# Minibinder variants against an oyster SUEL-type lectin domain-containing protein

Target, a SUEL-type lectin domain-containing protein from Ostreidae (possibly one domain of it): MKTLFLFTCLLLLFEVGESWVWGGSSWFGPTTTSICQNQKLTLHCGHGRVIKIRHANYGRTNYFTCPRGNLHTDDCESSDTKEIVKKRCNGRRKCTLTATNSIFGNPCHGTTKYLEVTFKCIHDDEKRSLKNVK

Starting binder, a helical miniprotein of 65 residues: DAFEALKARLRAAGMEAGVIFLEAQYRNMGKDPRVLEKFVQQLEELKRSGQYEQWSRQFRRQYLQ

The starting binder sits on a target loop running from N62 to D74, which offers the aromatic rings of Y63 and F64, the nonpolar P67 and L71, and the acidic D74. Binder helix 3 lies against target Y63 and F64, helix 2 meets P67 and L71, and helix 4 also reaches F64.

Nothing here is measured in a lab: structures are computed, and effects are judged by how a prediction model rates the interface. Each mutant is built on and compared with the reference, the best design up to that point. All mutations are in the binder.

## Helix 3 and the binder's C-terminal region

The first mutant combines K38->I and W55->V. K38, in helix 3, rests on target Y63 and forms a salt bridge with D74, while W55, in helix 4, lies against target F64 and hydrogen-bonds to its backbone. The pair is a poorer predicted binder, and the starting design remains the reference. The model cannot place the mutant reliably. Neither new side chain can supply the old polar bond, though their effects cannot be separated here.

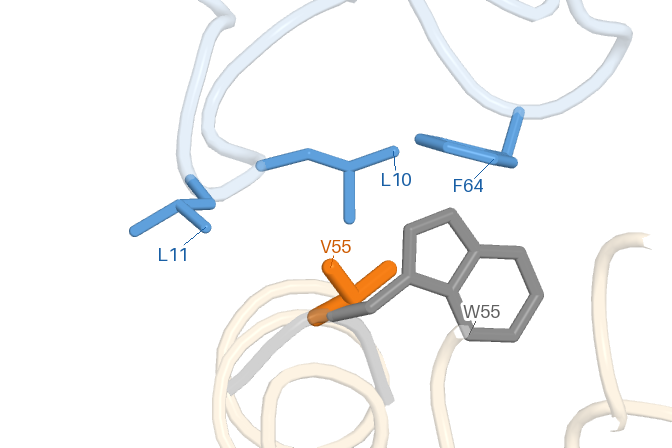
W55->V near target L10, L11 and F64, overlaid on the reference pose, with the old side chain gray, the new one orange and target residues blue. The close-ups each come from a single predicted structure, whose polar contacts are dashed; the text counts only contacts that most of the models share.

Q42->N comes together with Q65->F. Q42 touches target N62, Y63 and F64 and hydrogen-bonds to D74 and the Y63 backbone; the binder's terminal Q65 has no lasting contact. This mutant comes out behind in the prediction, with no dependable pose. Asparagine may be too short to span glutamine's bonds, but the terminal mutation could also contribute.

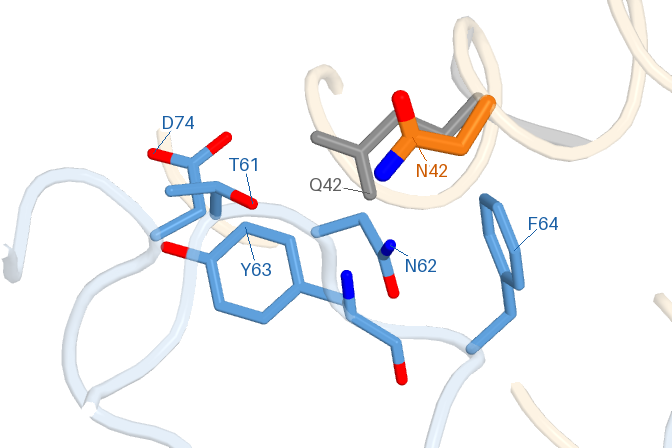
Q42->N on the reference pose, among target N62, Y63, F64 and D74.

## Around target L71 and F14

G30->V adds a side chain in the loop between binder helices 2 and 3, where glycine makes no stable contact. The mutation is expected to help and enters the reference. V30 settles against target N70, L71 and H72, and the pose shifts. Binder Q25 gains a hydrogen bond to the target L71 backbone, binder W55 and F59 reach target P67, and binder M29 leaves L71. Valine probably supplies nonpolar surface that the loop lacked.

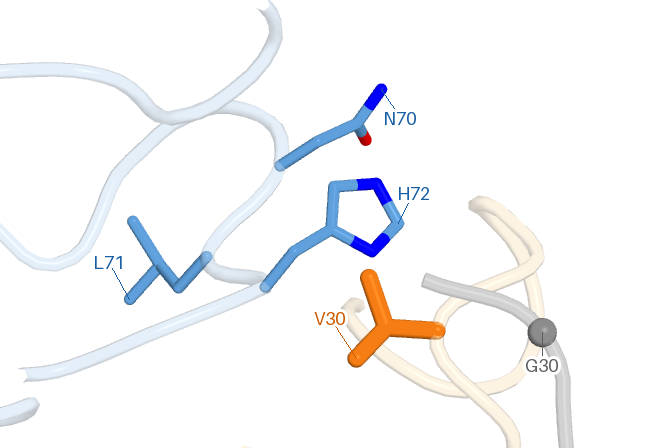
G30->V beside target N70, L71 and H72, with the old binder overlaid on the new pose.

In this pose, binder Q58 lies against target F14 and hydrogen-bonds to its backbone. Q58->W gives a far poorer predicted binder and is dropped. Tryptophan keeps both interactions and adds target P67, while binder Q51 reaches target F7 and binder W55 loses P67. The large ring may displace W55 from a more useful contact, so added contacts need not mean a better design.

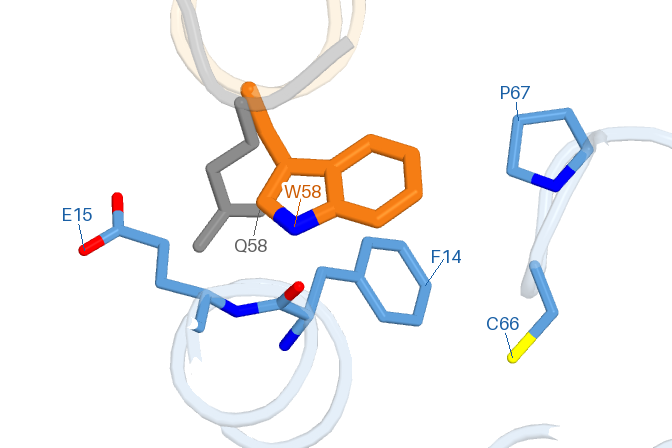
Q58->W with target F14, E15, C66 and P67.

F39->Q puts an amide in place of a helix 3 ring that touches target Y63 and L71. The mutant comes out ahead in the prediction and becomes the reference. Q39 still leans on target Y63 and now hydrogen-bonds to the L71 backbone. Loops often leave backbone groups unpaired, and satisfying one seems to be worth more here than the ring's packing.

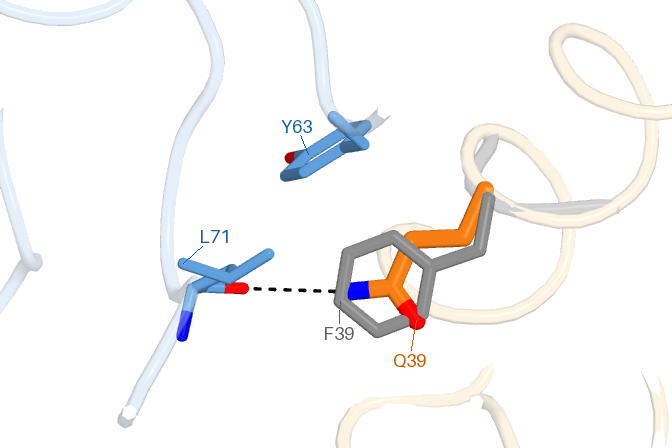
F39->Q with target Y63 and L71, shown in the new pose.

## Helix 4, the terminus and the surface around target Y63

Binder Q62, in helix 4, only grazes target R68. Q62->E is expected to hurt badly, so glutamine stays. Although an acid might seem a natural partner for arginine, E62 makes no lasting target contact. The contacts do not explain so large a drop.

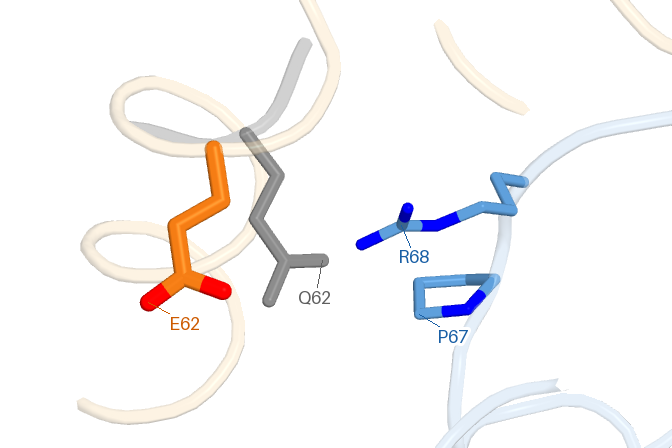
Q62->E near target P67 and R68.

R60->E reverses the charge of a helix 4 residue that has no regular partner on the target. The prediction is essentially unchanged, and the reference keeps R60. E60 also stays clear of the target, although binder Q62 now rests on target R68. Charge this far from the interface appears to matter little.

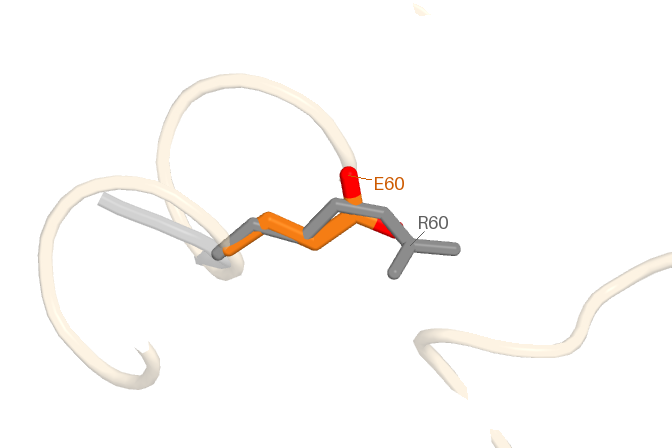
R60->E in the new pose, with no target residue near enough to draw.

V35->A trims a helix 3 side chain that sits against target Y63 and H72. The result falls far behind in the prediction and is set aside. No reliable pose emerges. Valine's methyl groups probably fill space between the target rings that alanine leaves empty.

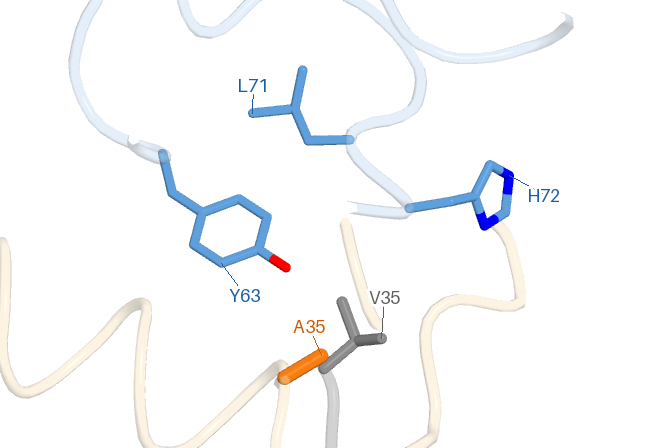
V35->A beside target Y63, L71 and H72.

Q65->W places a large aromatic at the binder's C-terminus, where glutamine has no persistent contact. The mutant is about level with the reference in the prediction and is not kept. W65 finds no partner either, though binder Q62 again settles on target R68. The terminus seems to lie outside the interface, which hints that Q42->N was the costly half of its earlier pair.

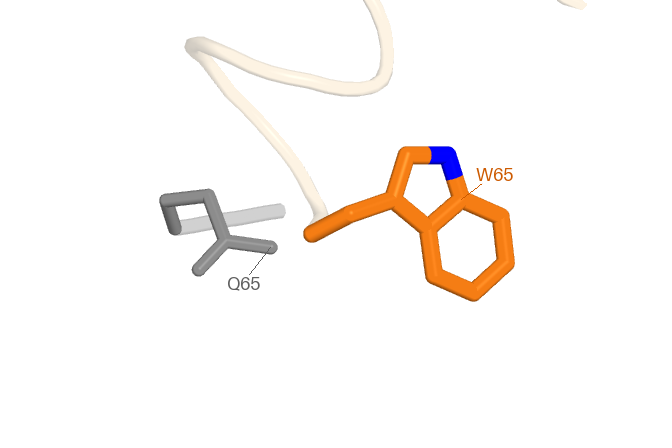
Q65->W in the new pose, with no target residue within drawing range.

K38->L and Q42->Y together alter both binder partners of target D74. K38 makes the salt bridge and touches target Y63; Q42 touches target N62 and Y63 and hydrogen-bonds to D74 and the Y63 backbone. This is a much poorer predicted binder, and neither mutation is retained. Its placement is uncertain. Lost pairing with D74 and crowding by the new tyrosine are both plausible causes.

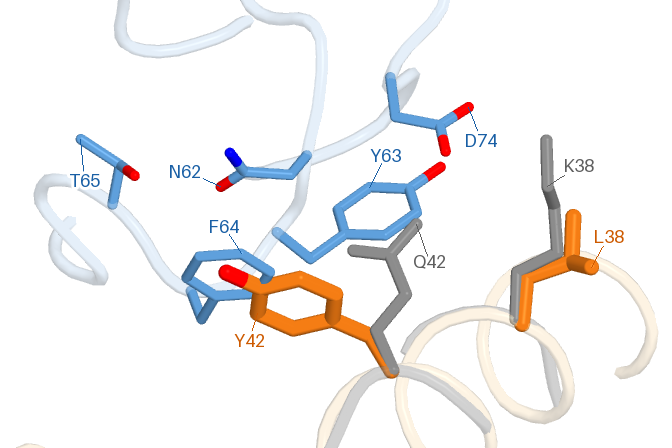
K38->L and Q42->Y on the reference pose, with target N62, Y63, F64 and D74.

V35->S offers a small hydroxyl side chain where valine meets target Y63 and H72. It is expected to hurt severely, and V35 stays. As with alanine, the model finds no convincing pose. Both results suggest that this position needs nonpolar bulk, for which a hydroxyl is no substitute.

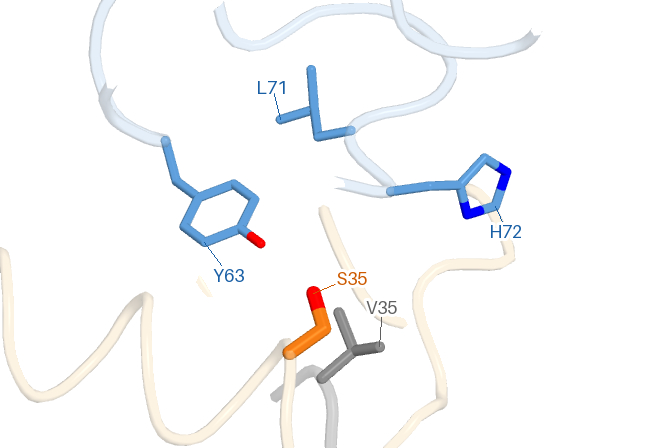
V35->S beside target Y63, L71 and H72.

## The target loop from P67 to H72

Q25->Y is paired with Q62->V. Q25, in helix 2, lies on target L71 and hydrogen-bonds to the backbone of G69 and L71, whereas binder Q62 merely brushes target R68. The mutant comes out far behind in the prediction and is discarded. It has no trustworthy pose. Tyrosine probably cannot reproduce the amide's bonds, but position 62 is also sensitive, so either mutation could be responsible.

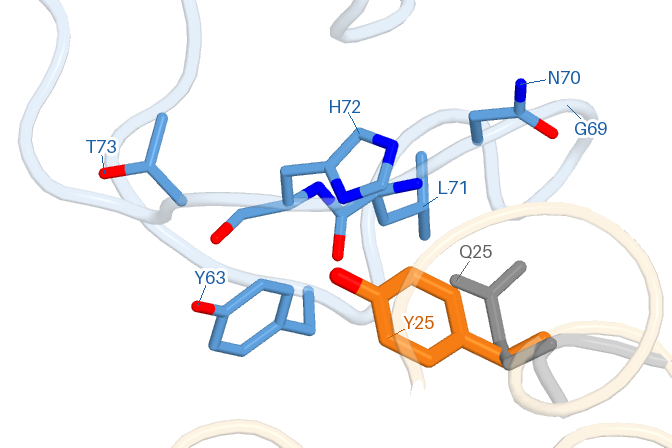
Q25->Y on the reference pose, near target G69, N70, L71 and H72.

F59->R exchanges a helix 4 ring that rests on target P67 for a flexible, positive side chain. The mutant is a poorer predicted binder, leaving the reference as it is. R59 hardly reaches P67. Aromatic faces pack well on proline, and losing that fit is the likely cost.

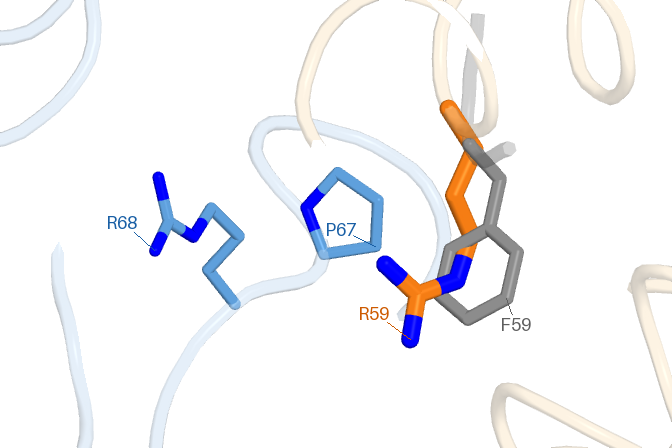
F59->R next to target P67 and R68.

V30->I and F59->Y each enlarge a side chain a little. V30 contacts target N70, L71 and H72, and F59 covers target P67. Together they make a better predicted binder, and both are carried forward. I30 keeps N70 and H72 but not L71, and Y59 stays on P67. Binder N28 gains a hydrogen bond to the target G69 backbone, binder Q54 reaches target L13, and binder V35 loses target H72. A small resettling may explain the gain, which cannot be credited to either mutation alone.

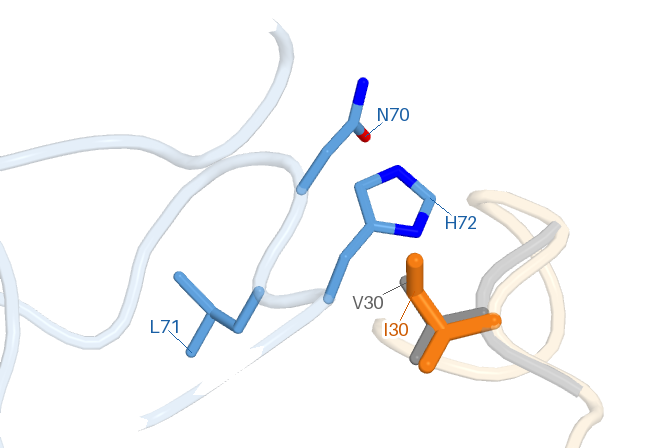
V30->I with target N70, L71 and H72, shown in the new pose.

## The rim and centre of the interface

Q51->M makes a helix 4 position with no stable target contact more hydrophobic. It makes little difference to the prediction, so Q51 remains. M51 touches target L12 and binder K38 packs against target D74, while binder Q54 loses target L13. These changes may simply offset one another.

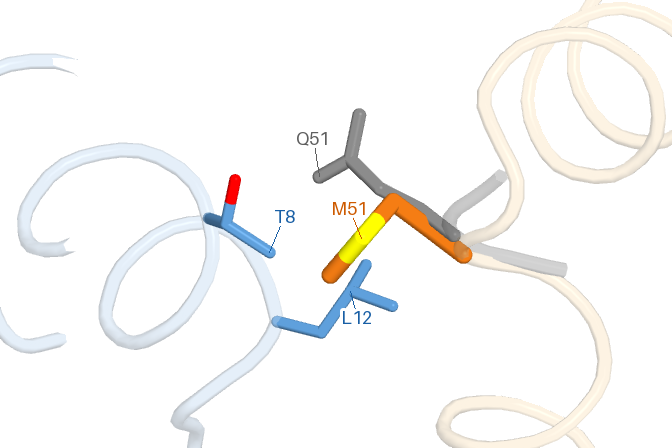
Q51->M near target T8 and L12.

N28->Q and Q39->D change two binder amides. N28 hydrogen-bonds to the target G69 backbone; Q39 does the same at target L71 and touches Y63. The combination is expected to hurt greatly and is not adopted. The model gives no firm pose. Aspartate is shorter than glutamine and cannot normally donate a hydrogen bond, and Q28 may overreach, but neither mutation is tested alone.

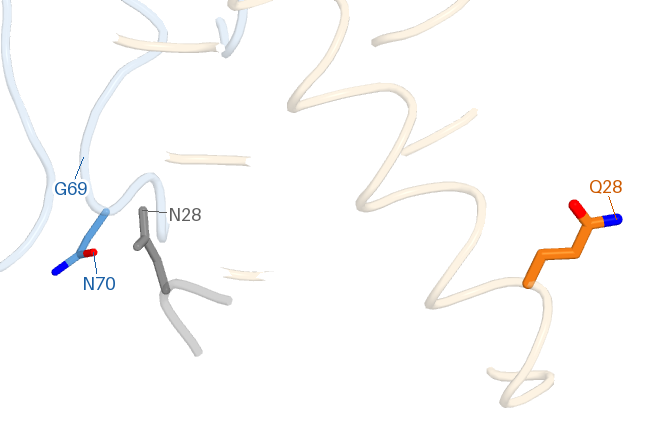
N28->Q on the reference pose, beside target G69 and N70.

K38->L, now on its own, replaces the lysine that lies along target Y63 and pairs with D74. The prediction puts it far behind, and the reference keeps K38. The binder can no longer be placed with confidence. Leucine offers nonpolar surface but no charge, which points to the salt bridge as the main loss and agrees with both double mutants at this position.

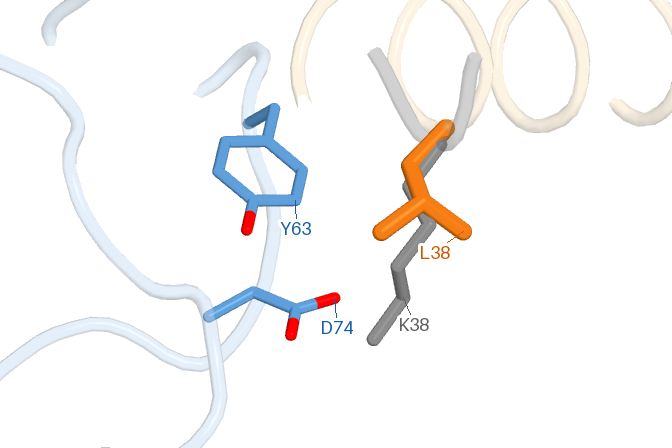
K38->L with target Y63 and D74.

W55->M removes the indole that covers target F64 and P67 and hydrogen-bonds to the F64 backbone. This mutant is a far poorer predicted binder, so W55 stays. No well-defined pose results. Like the earlier valine, methionine lacks both the broad ring and its NH donor, suggesting that hydrophobicity alone is insufficient here.

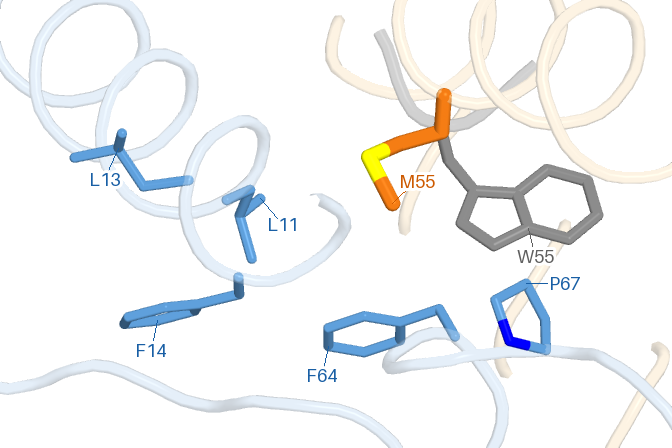
W55->M among target L11, L13, F14, F64 and P67.

## The whole interface

The best design carries G30->I (by way of valine), F39->Q and F59->Y. It is a far better predicted binder than the start, and its interface is modelled with confidence.

Its sequence: DAFEALKARLRAAGMEAGVIFLEAQYRNMIKDPRVLEKQVQQLEELKRSGQYEQWSRQYRRQYLQ

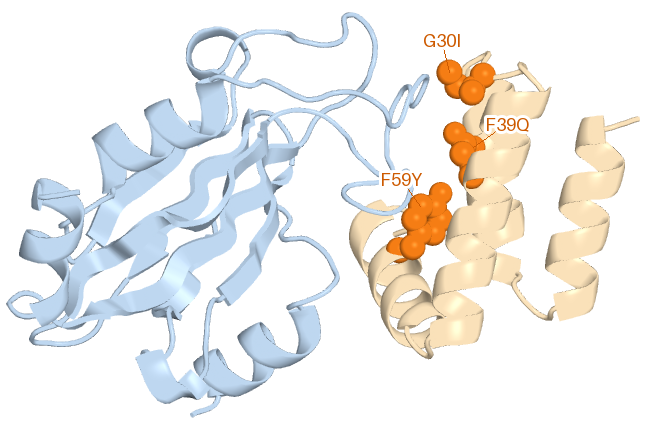
The final complex, with the target pale blue, the binder pale orange and side chains that differ from the start as orange spheres.

The predictions favor a binder that pairs with the target loop's polar groups while covering its rings. At the centre, binder K38 and Q42 supply a positive charge and an amide for target D74. The amides of binder Q25, N28 and Q39 meet the target backbone at G69 and L71, and binder Q58 does so at target F14.

For packing, they favor branched nonpolar side chains at binder position 30, against target N70 and H72, and at 35, against target Y63. They prefer tryptophan at 55 for target F64 and P67, and an aromatic at 59 for P67. Binder F21, L46, Q54 and the binder's own Y63 add contacts but are untested.

The predictions argue against shrinking binder V35, removing the charge of K38, giving up the rings at 55 or 59, and putting tryptophan at 58 or glutamate at 62. Shortening Q39 or Q42, or placing tyrosine at 25 or 42, also looks unfavorable, though only double mutants support this. The single mutations tried at binder positions 51, 60 and 65 leave predicted binding about the same.